A lysine projecting from a helix is the landmark of this site on a type II toxin-antitoxin system YafQ family toxin from Bacteroidota. It offers a binder both a charged tip and a long hydrocarbon stem, and it lies near a nonpolar patch of leucine and isoleucine.

Target sequence: MYRLEYTTNFKKDLKTCKKRGLELHLLQRVIDILQETGTLPNQYRPHKLSGKFEGLWECHIKSDWLLIWQQNDTELVLIMTDTGTHADLY

Starting nanobody (VHH, 119 residues): EVQLVESGGGLVQPGGSLTLSCAASGFTFDSKPMAWYRQAPGKKRELVAGISVLGITKYMDSVKGRFTISRDNAKNSVYLQMNSLRAEDTAVYYCATPSYPRGRSTIVWGQGTLVTVSS

Predicted structure:
């Protein structure tokens, strides 16, 4: 099981998601799965990023709702960095 | 130093209500999940309710619909509203949060507040 950390930017993104009425329980479900094993089922399409977010991971909570995080498998740490629509993050 | 201080326990009649409070200090409150546990004499400490960083709540089956966990990040506080209390709810109630001293996962507990439900 991984230690979860949340950046200041992620907490700002959460406020935006809440204001938009996004279903936060869906995000919580993804985070819970990720915390347990460090992996996600293929339906969330987890993948590594390049460019702006080089070295970070991304997945799809649903079609236009993204989660971005840093993963350290040696220390068993997950750092939640960004969440929101594609337009919000890119 | 992480500290959790519970309050609001007391004696109440069956069917009554109480609100428990937990004041937290020594950590970044809005970055940690919070929970209430309880322990009756001779029983194991059991999870009653939890609330995540995202505000998502969980409840043990026997308290669903009667108890409500909430948090106020501006006041560094977590609450347990207990309604329709029953004798079986009699226990010491503990506020809790995970901690990672030296990278090891553990649970930090408060001192507890006693709730007694009796006629």
């Amino acid at each position: 099981m991984y230690r979860l950390e949340y950046t200041t930017n992620f907490k700002k993104d959460l406020k935006t998601c809440k204001k938009r009425g996004l279903e936060l329980h869906l995000l919580q479900r993804v985070i819970d799965i990720l915390q347990e094993t460090g992996t996600l089922p293929n339906q969330y399409r987890p993948h590594k990023l390049s460019g702006k977010f080089e070295g970070l991971w991304e997945c799809h909570i649903k079609s236009d709702w993204l989660l971005i995080w840093q993963q350290n498998d040696t220390e068993l740490v997950l750092i939640m960095t960004d969440t929101g629509t594609h337009a919000d993050l890119y | 130093e992480v500290q959790l201080v519970e309050s609001g326990g007391g004696l109440v009649q069956p069917g009554g209500s109480l609100t428990l409070s937990c004041a937290a200090s020594g950590f970044t409150f809005d970055s940690k999940p919070m929970a209430w546990y309880r322990q009756a004499p001779g029983k194991k400490r059991e999870l009653v309710a939890g609330i995540s960083v995202l505000g998502i709540t969980k409840y043990m089956d026997s308290v669903k619909g009667r108890f409500t966990i909430s948090r106020d990040n501006a006041k560094n506080s977590v609450y347990l509203q207990m309604n329709s209390l029953r004798a079986e709810d009699t226990a010491v109630y503990y506020c809790a949060t995970p901690s990672y001293p030296r990278g090891r996962s553990t649970i930090v507990w408060g001192q507890g507040t006693l709730v007694t439900v009796s006629s």

Every structure and outcome here came from computational prediction, and none was measured at the bench. Residues are numbered sequentially along each chain, without an antibody numbering scheme.

In the starting model, the binder's CDR1 met that lysine, target K11, through D30 and S31. In CDR2, binder L54 nestled among target L14, L27, Q28 and I31, flanked by binder S52, V53 and I56. In CDR3, binder Y100 lay against target R3.

## Design 1: Y100W

The first change enlarged binder Y100, which rested on R3 in a target strand, to tryptophan. Predicted binding was far weaker than for the starting design, and the nanobody could not be placed reliably. The larger ring system may not have fitted where tyrosine did.

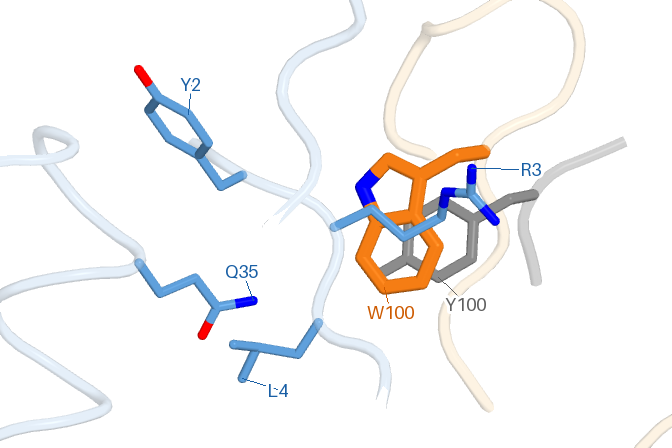
Y100W, with the old side chain in gray, the new one in orange, and target Y2, R3, L4 and Q35 in blue. The close-ups each come from a single predicted structure, whose polar contacts are dashed; a bond that most other predictions lack is treated as absent in the text.

## Design 2: Y100Q

The same tyrosine beside target R3 became glutamine. This design also scored far below the start, with no dependable binding geometry. A flexible amide was probably a poor substitute for a flat ring lying along an arginine.

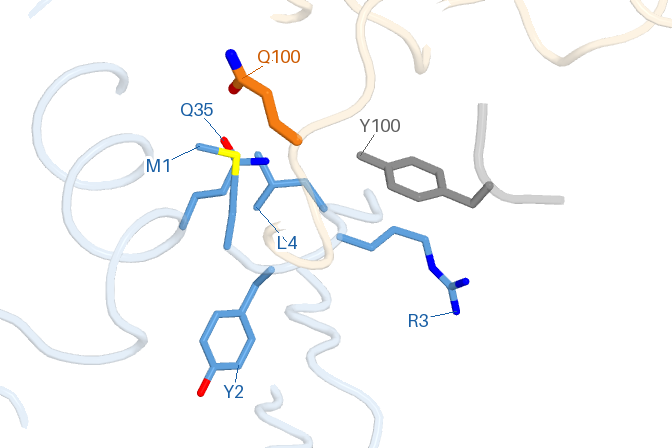
Y100Q laid onto the starting pose, near target M1, Y2, R3, L4 and Q35.

## Design 3: D30S

Binder D30, which leaned on target K11 and formed a salt bridge with it, was changed to serine. The result was a much poorer predicted binder than the start. Its placement was uncertain, plausibly because serine gave up the charge pairing and offered no extra surface in return.

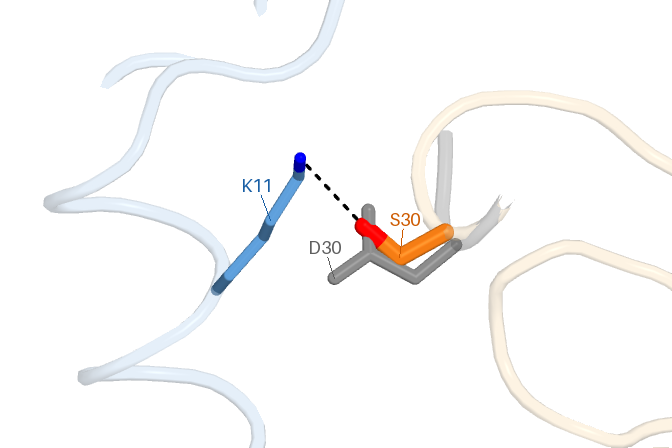
D30S in CDR1, beside target K11.

## Design 4: G55E

Binder G55 in CDR2 had no consistent contact with the target and was replaced by glutamate. The design ranked higher than the start and became the current lead. E55 formed a salt bridge with K18 on a target helix. The gain likely came from reaching a positive charge that glycine, having no side chain, could not pair with.

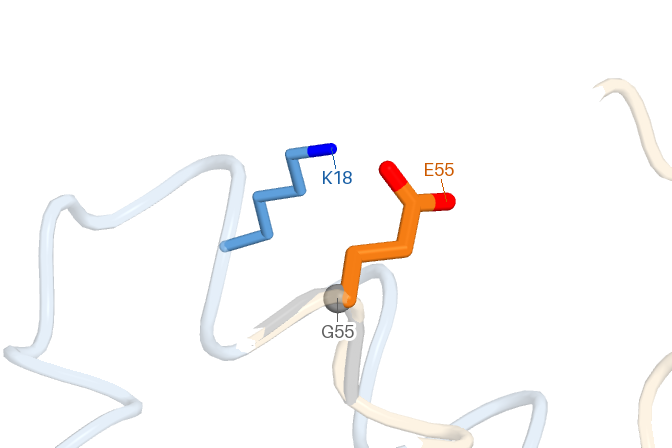
G55E in CDR2, beside target K18.

## Design 5: Y100F

With G55E carried forward, binder Y100 at target R3 became phenylalanine, which removed only the hydroxyl. Predicted binding was weaker than for the current lead. The ring still lay against R3, so the contacts did not explain the loss, although the result suggested some role for the hydroxyl.

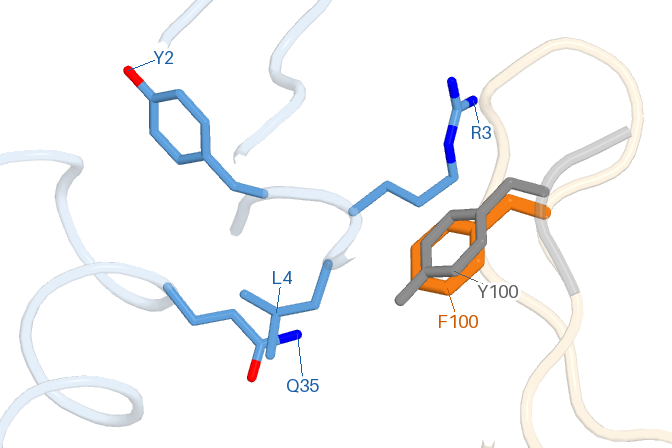
Y100F with target Y2, R3, L4 and Q35.

## Design 6: S31T

Binder S31, hydrogen-bonded to target K11, was changed to threonine. This design ranked far lower than the current lead. T31 touched target Y6 and K11, but the hydrogen bond was gone. The added methyl may have crowded the spot where CDR1 approached the target.

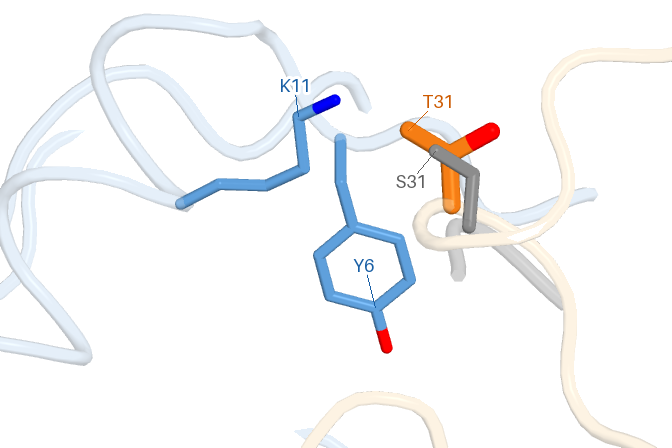
S31T with target Y6 and K11.

## Design 7: T28Q

Glutamine replaced binder T28, a CDR1 residue that only grazed target K11. The variant scored well below the current lead and had no trustworthy placement. Such a marginal contact hardly accounted for so large a drop, so threonine may have helped to shape the loop.

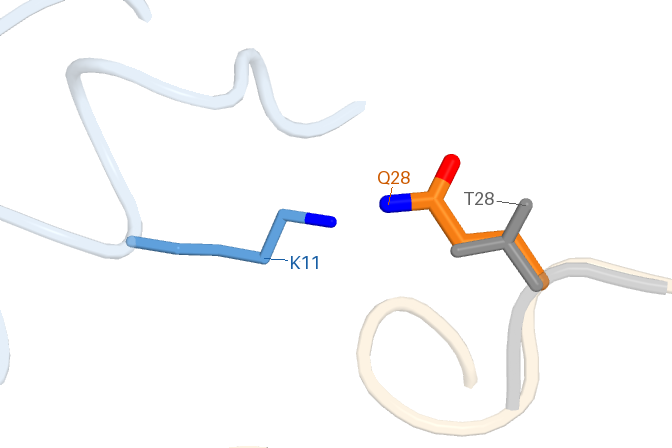
Binder T28Q laid onto the current lead's pose, near target K11.

## Design 8: E55R

This change reversed the charge of binder E55, the salt-bridge partner of target K18. Predicted binding was much weaker, and the complex could not be modelled with confidence. Repulsion from K18 was the likely cause, consistent with acidic glutamate ranking above both neutral glycine and basic arginine.

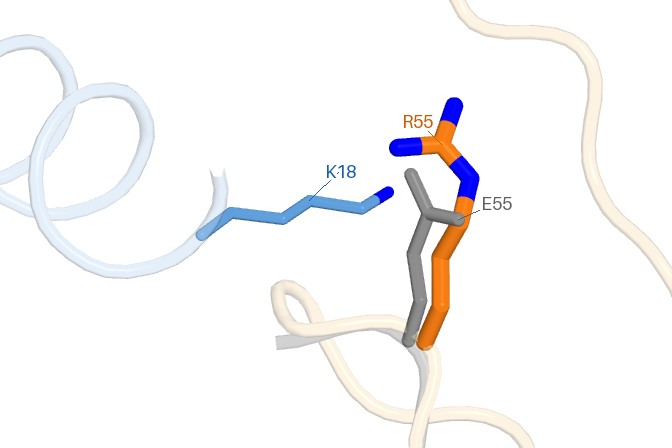
E55R superimposed on the current lead's pose, near target K18.

## Design 9: S52Y

Binder S52, which hydrogen-bonded to target Q28, became tyrosine. The design fell far below the current lead, with no clear binding mode. Both residues carry a hydroxyl, but tyrosine holds it much farther from the backbone, on a ring that probably had no room here.

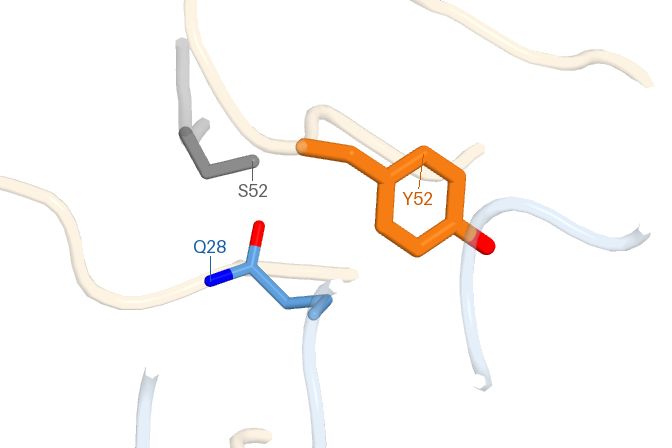
S52Y in CDR2, beside target Q28.

## Design 10: D30E

Binder D30, paired with target K11, was lengthened by one methylene to glutamate. It was a far poorer predicted binder than the current lead. E30 kept both the salt bridge and the side-chain contact with K11, which left the drop unexplained. A negative charge alone was evidently not enough at this position.

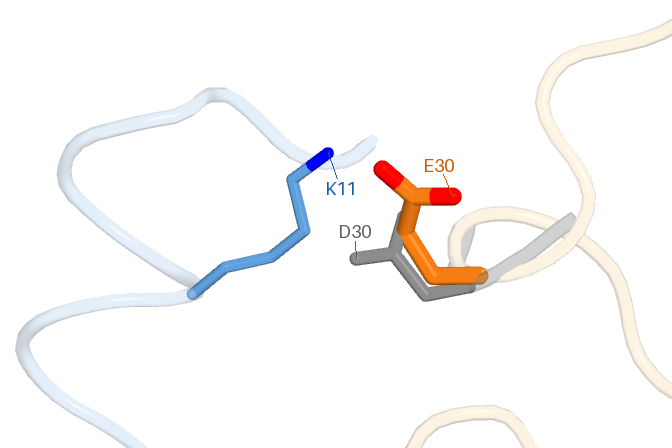
D30E with target K11.

## Design 11: S52T and V53L

Two CDR2 neighbors changed together: binder S52, the hydrogen-bond partner of target Q28, became threonine, and binder V53, which sat against target Y6, became leucine. The pair ranked far lower than the current lead and gave no reliable complex. Each change added bulk to what may have been a snug region, but this design could not separate their effects.

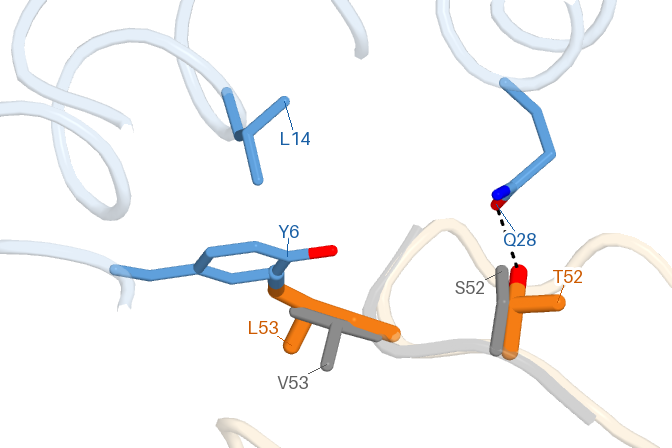
S52T and V53L with target Y6, L14 and Q28.

## Design 12: S31Y

Tyrosine took the place of binder S31, the serine bonded to target K11. Predicted binding was much weaker than for the current lead. Y31 hydrogen-bonded to target T8 and lay against K11, while binder D30 lost its salt bridge to that lysine. As with threonine, extra bulk seemed to disturb the arrangement around K11, and the new contacts did not compensate.

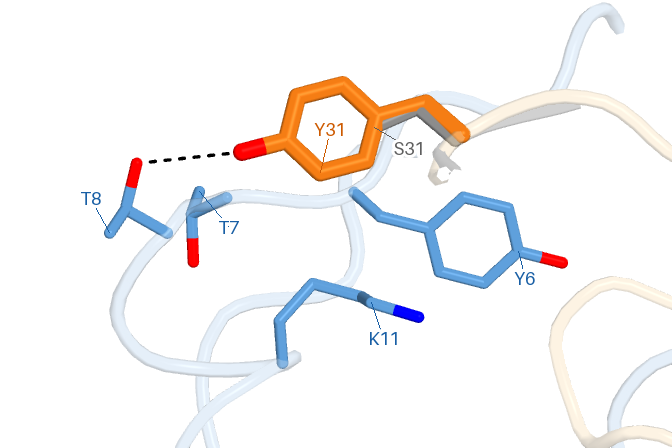
S31Y with target Y6, T7, T8 and K11.

## Design 13: I107Y

Binder I107 in CDR3, which made no lasting contact with the target, became tyrosine. The design scored about level with the current lead, and the change was not kept. Y107 did not engage the target either, so the position probably lay outside the interface.

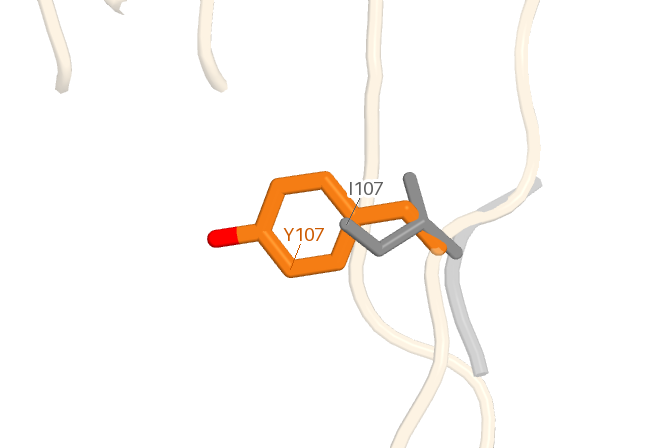
I107Y, with no target residue near enough to be drawn.

## Design 14: Y100V

Binder Y100, the ring against target R3, was cut down to valine. This variant ranked lower than the current lead. V100 only brushed R3, presumably being too short to cover it. The drop was milder than with tryptophan or glutamine, but those designs lacked E55, so the comparison was not direct.

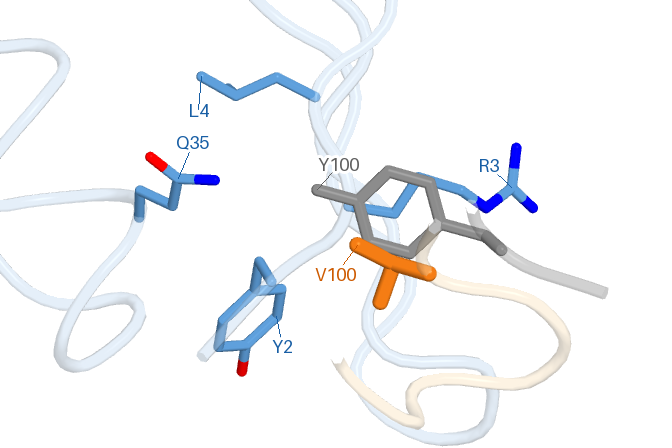
Y100V with target Y2, R3, L4 and Q35.

## Design 15: I56V

Binder I56 lay across L24, H25 and Q28 on a target helix and was shortened by one carbon to valine. Predicted binding was stronger, and the design carrying G55E and I56V became the current lead. V56 touched the same residues, so the contacts offered no clear reason. The smaller branched side chain may have sat more comfortably against the helix.

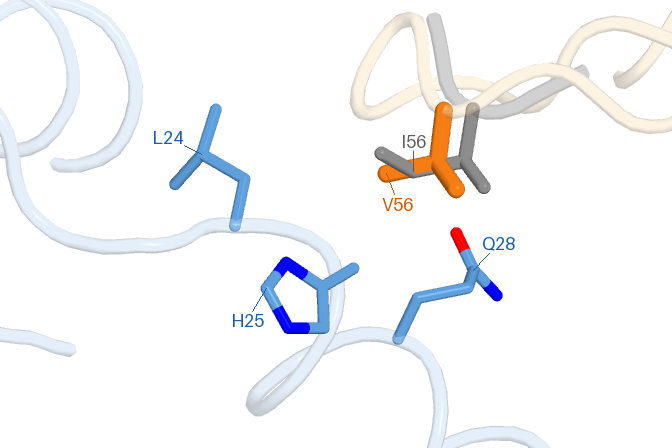
I56V with target L24, H25 and Q28.

## Design 16: D30W and T57P

Binder D30, salt-bridged to target K11, became tryptophan, while binder T57, a CDR2 residue with no regular target contact, became proline. This was a better predicted binder and took over as the current lead, with both changes kept.

W30 spread across target Y6, T8 and K11. The salt bridge was gone, as was the hydrogen bond from binder S31 to K11, and P57 still made no steady contact. Broad contact between the indole and the surface around the lysine may have outweighed the lost polar bonds, something neither serine nor glutamate could offer. Proline may also have stiffened CDR2. Neither change was tried alone, so the credit belonged to the pair.

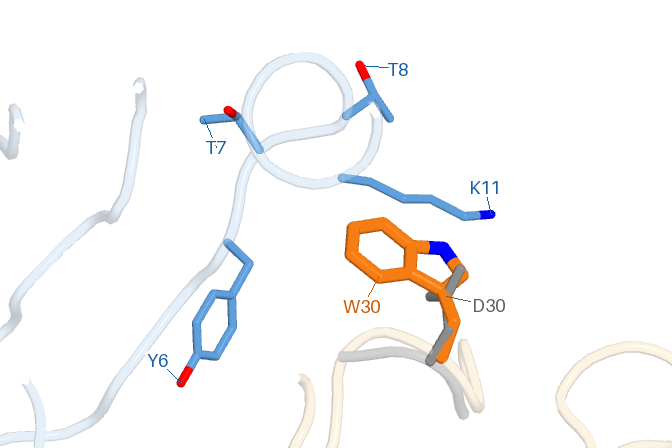
D30W with target Y6, T7, T8 and K11.

## Design 17: S52Y on the new background

Binder S52, still hydrogen-bonded to target Q28, was again changed to tyrosine, now alongside W30, V56 and P57. The design scored far below the current lead, and its position on the target was unresolved. The same result on two backgrounds supported the idea of a local size limit.

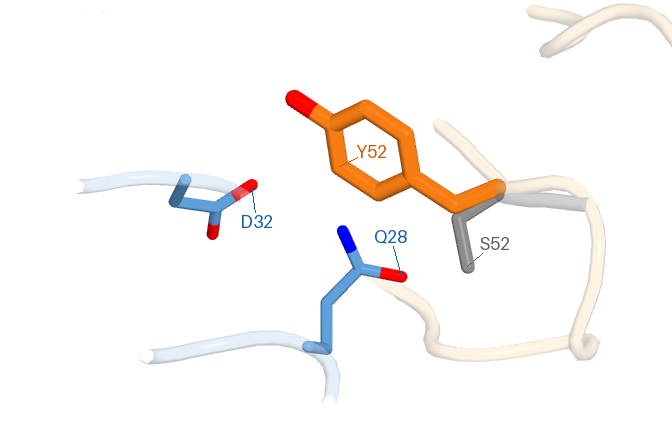
S52Y laid onto the current lead's pose, near target Q28 and D32.

## Design 18: V56G

Glycine replaced binder V56, removing the side chain that met target L24, H25 and Q28. Predicted binding was far weaker, with no convincing docked arrangement. Glycine probably left the helix uncovered and loosened the loop. Taken with I56V, this pointed to a preferred size near that of valine.

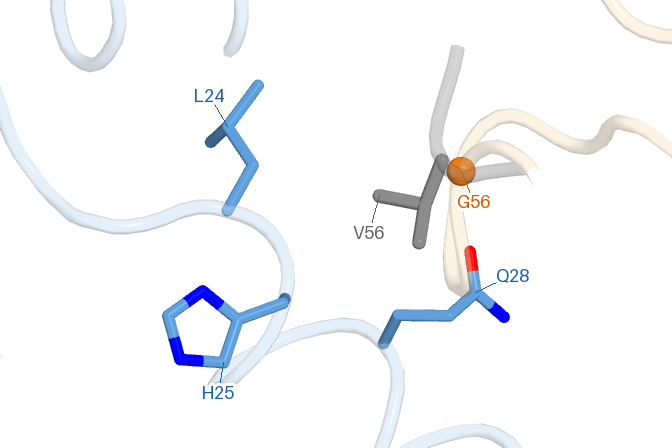
V56G overlaid on the current lead's pose, with target L24, H25 and Q28.

## Design 19: V53L

Binder V53, in contact with target Y6, became leucine, this time with S52 left intact. The variant ranked far lower than the current lead and could not be positioned with any certainty. Leucine's longer reach may have pushed CDR2 away from the target. This change could therefore have been enough to explain design 11, though the background differed and the effect of S52T alone remained unknown.

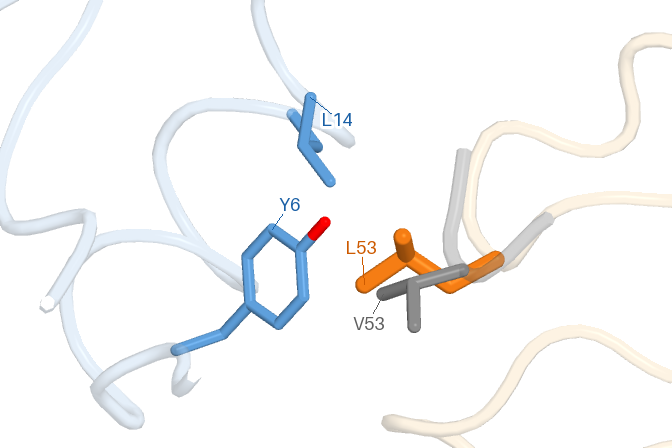
V53L with target Y6 and L14.

## The highest-ranked design

Design 16 was the best overall, carrying D30W, G55E, I56V and T57P. It ranked far higher than the start, and its interface was predicted with confidence.

Final sequence: EVQLVESGGGLVQPGGSLTLSCAASGFTFWSKPMAWYRQAPGKKRELVAGISVLEVPKYMDSVKGRFTISRDNAKNSVYLQMNSLRAEDTAVYYCATPSYPRGRSTIVWGQGTLVTVSS

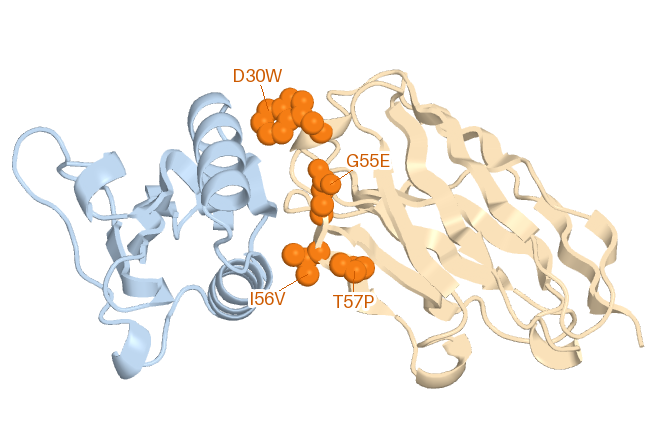
The whole final complex, with the target in pale blue, the binder in pale orange, and side chains that differ from the start as orange spheres.

## What this target wanted from a binder

The predictions favored a closely fitted CDR2 at the center of the interface. That meant a small serine at binder position 52 to hydrogen-bond with target Q28, valine at 53 against target Y6, and valine at 56 against target L24, H25 and Q28. Binder L54 covered the nonpolar patch, although it was never varied. An acidic side chain at binder position 55 was favored opposite target K18.

In CDR1, the preferred combination had tryptophan at binder position 30 over target Y6, T8 and K11, accompanied by proline at 57 in CDR2, with binder T28 and S31 unchanged. In CDR3, tyrosine at 100 against target R3 outranked every replacement tried.

The predictions disfavored added bulk at binder positions 31, 52 and 53, glutamine at 28, serine or glutamate at 30, a positive charge at 55, and glycine at 56. Even conservative changes such as S31T, D30E and V53L sharply weakened predicted binding, so side-chain length and branching appeared to matter as much as chemical class.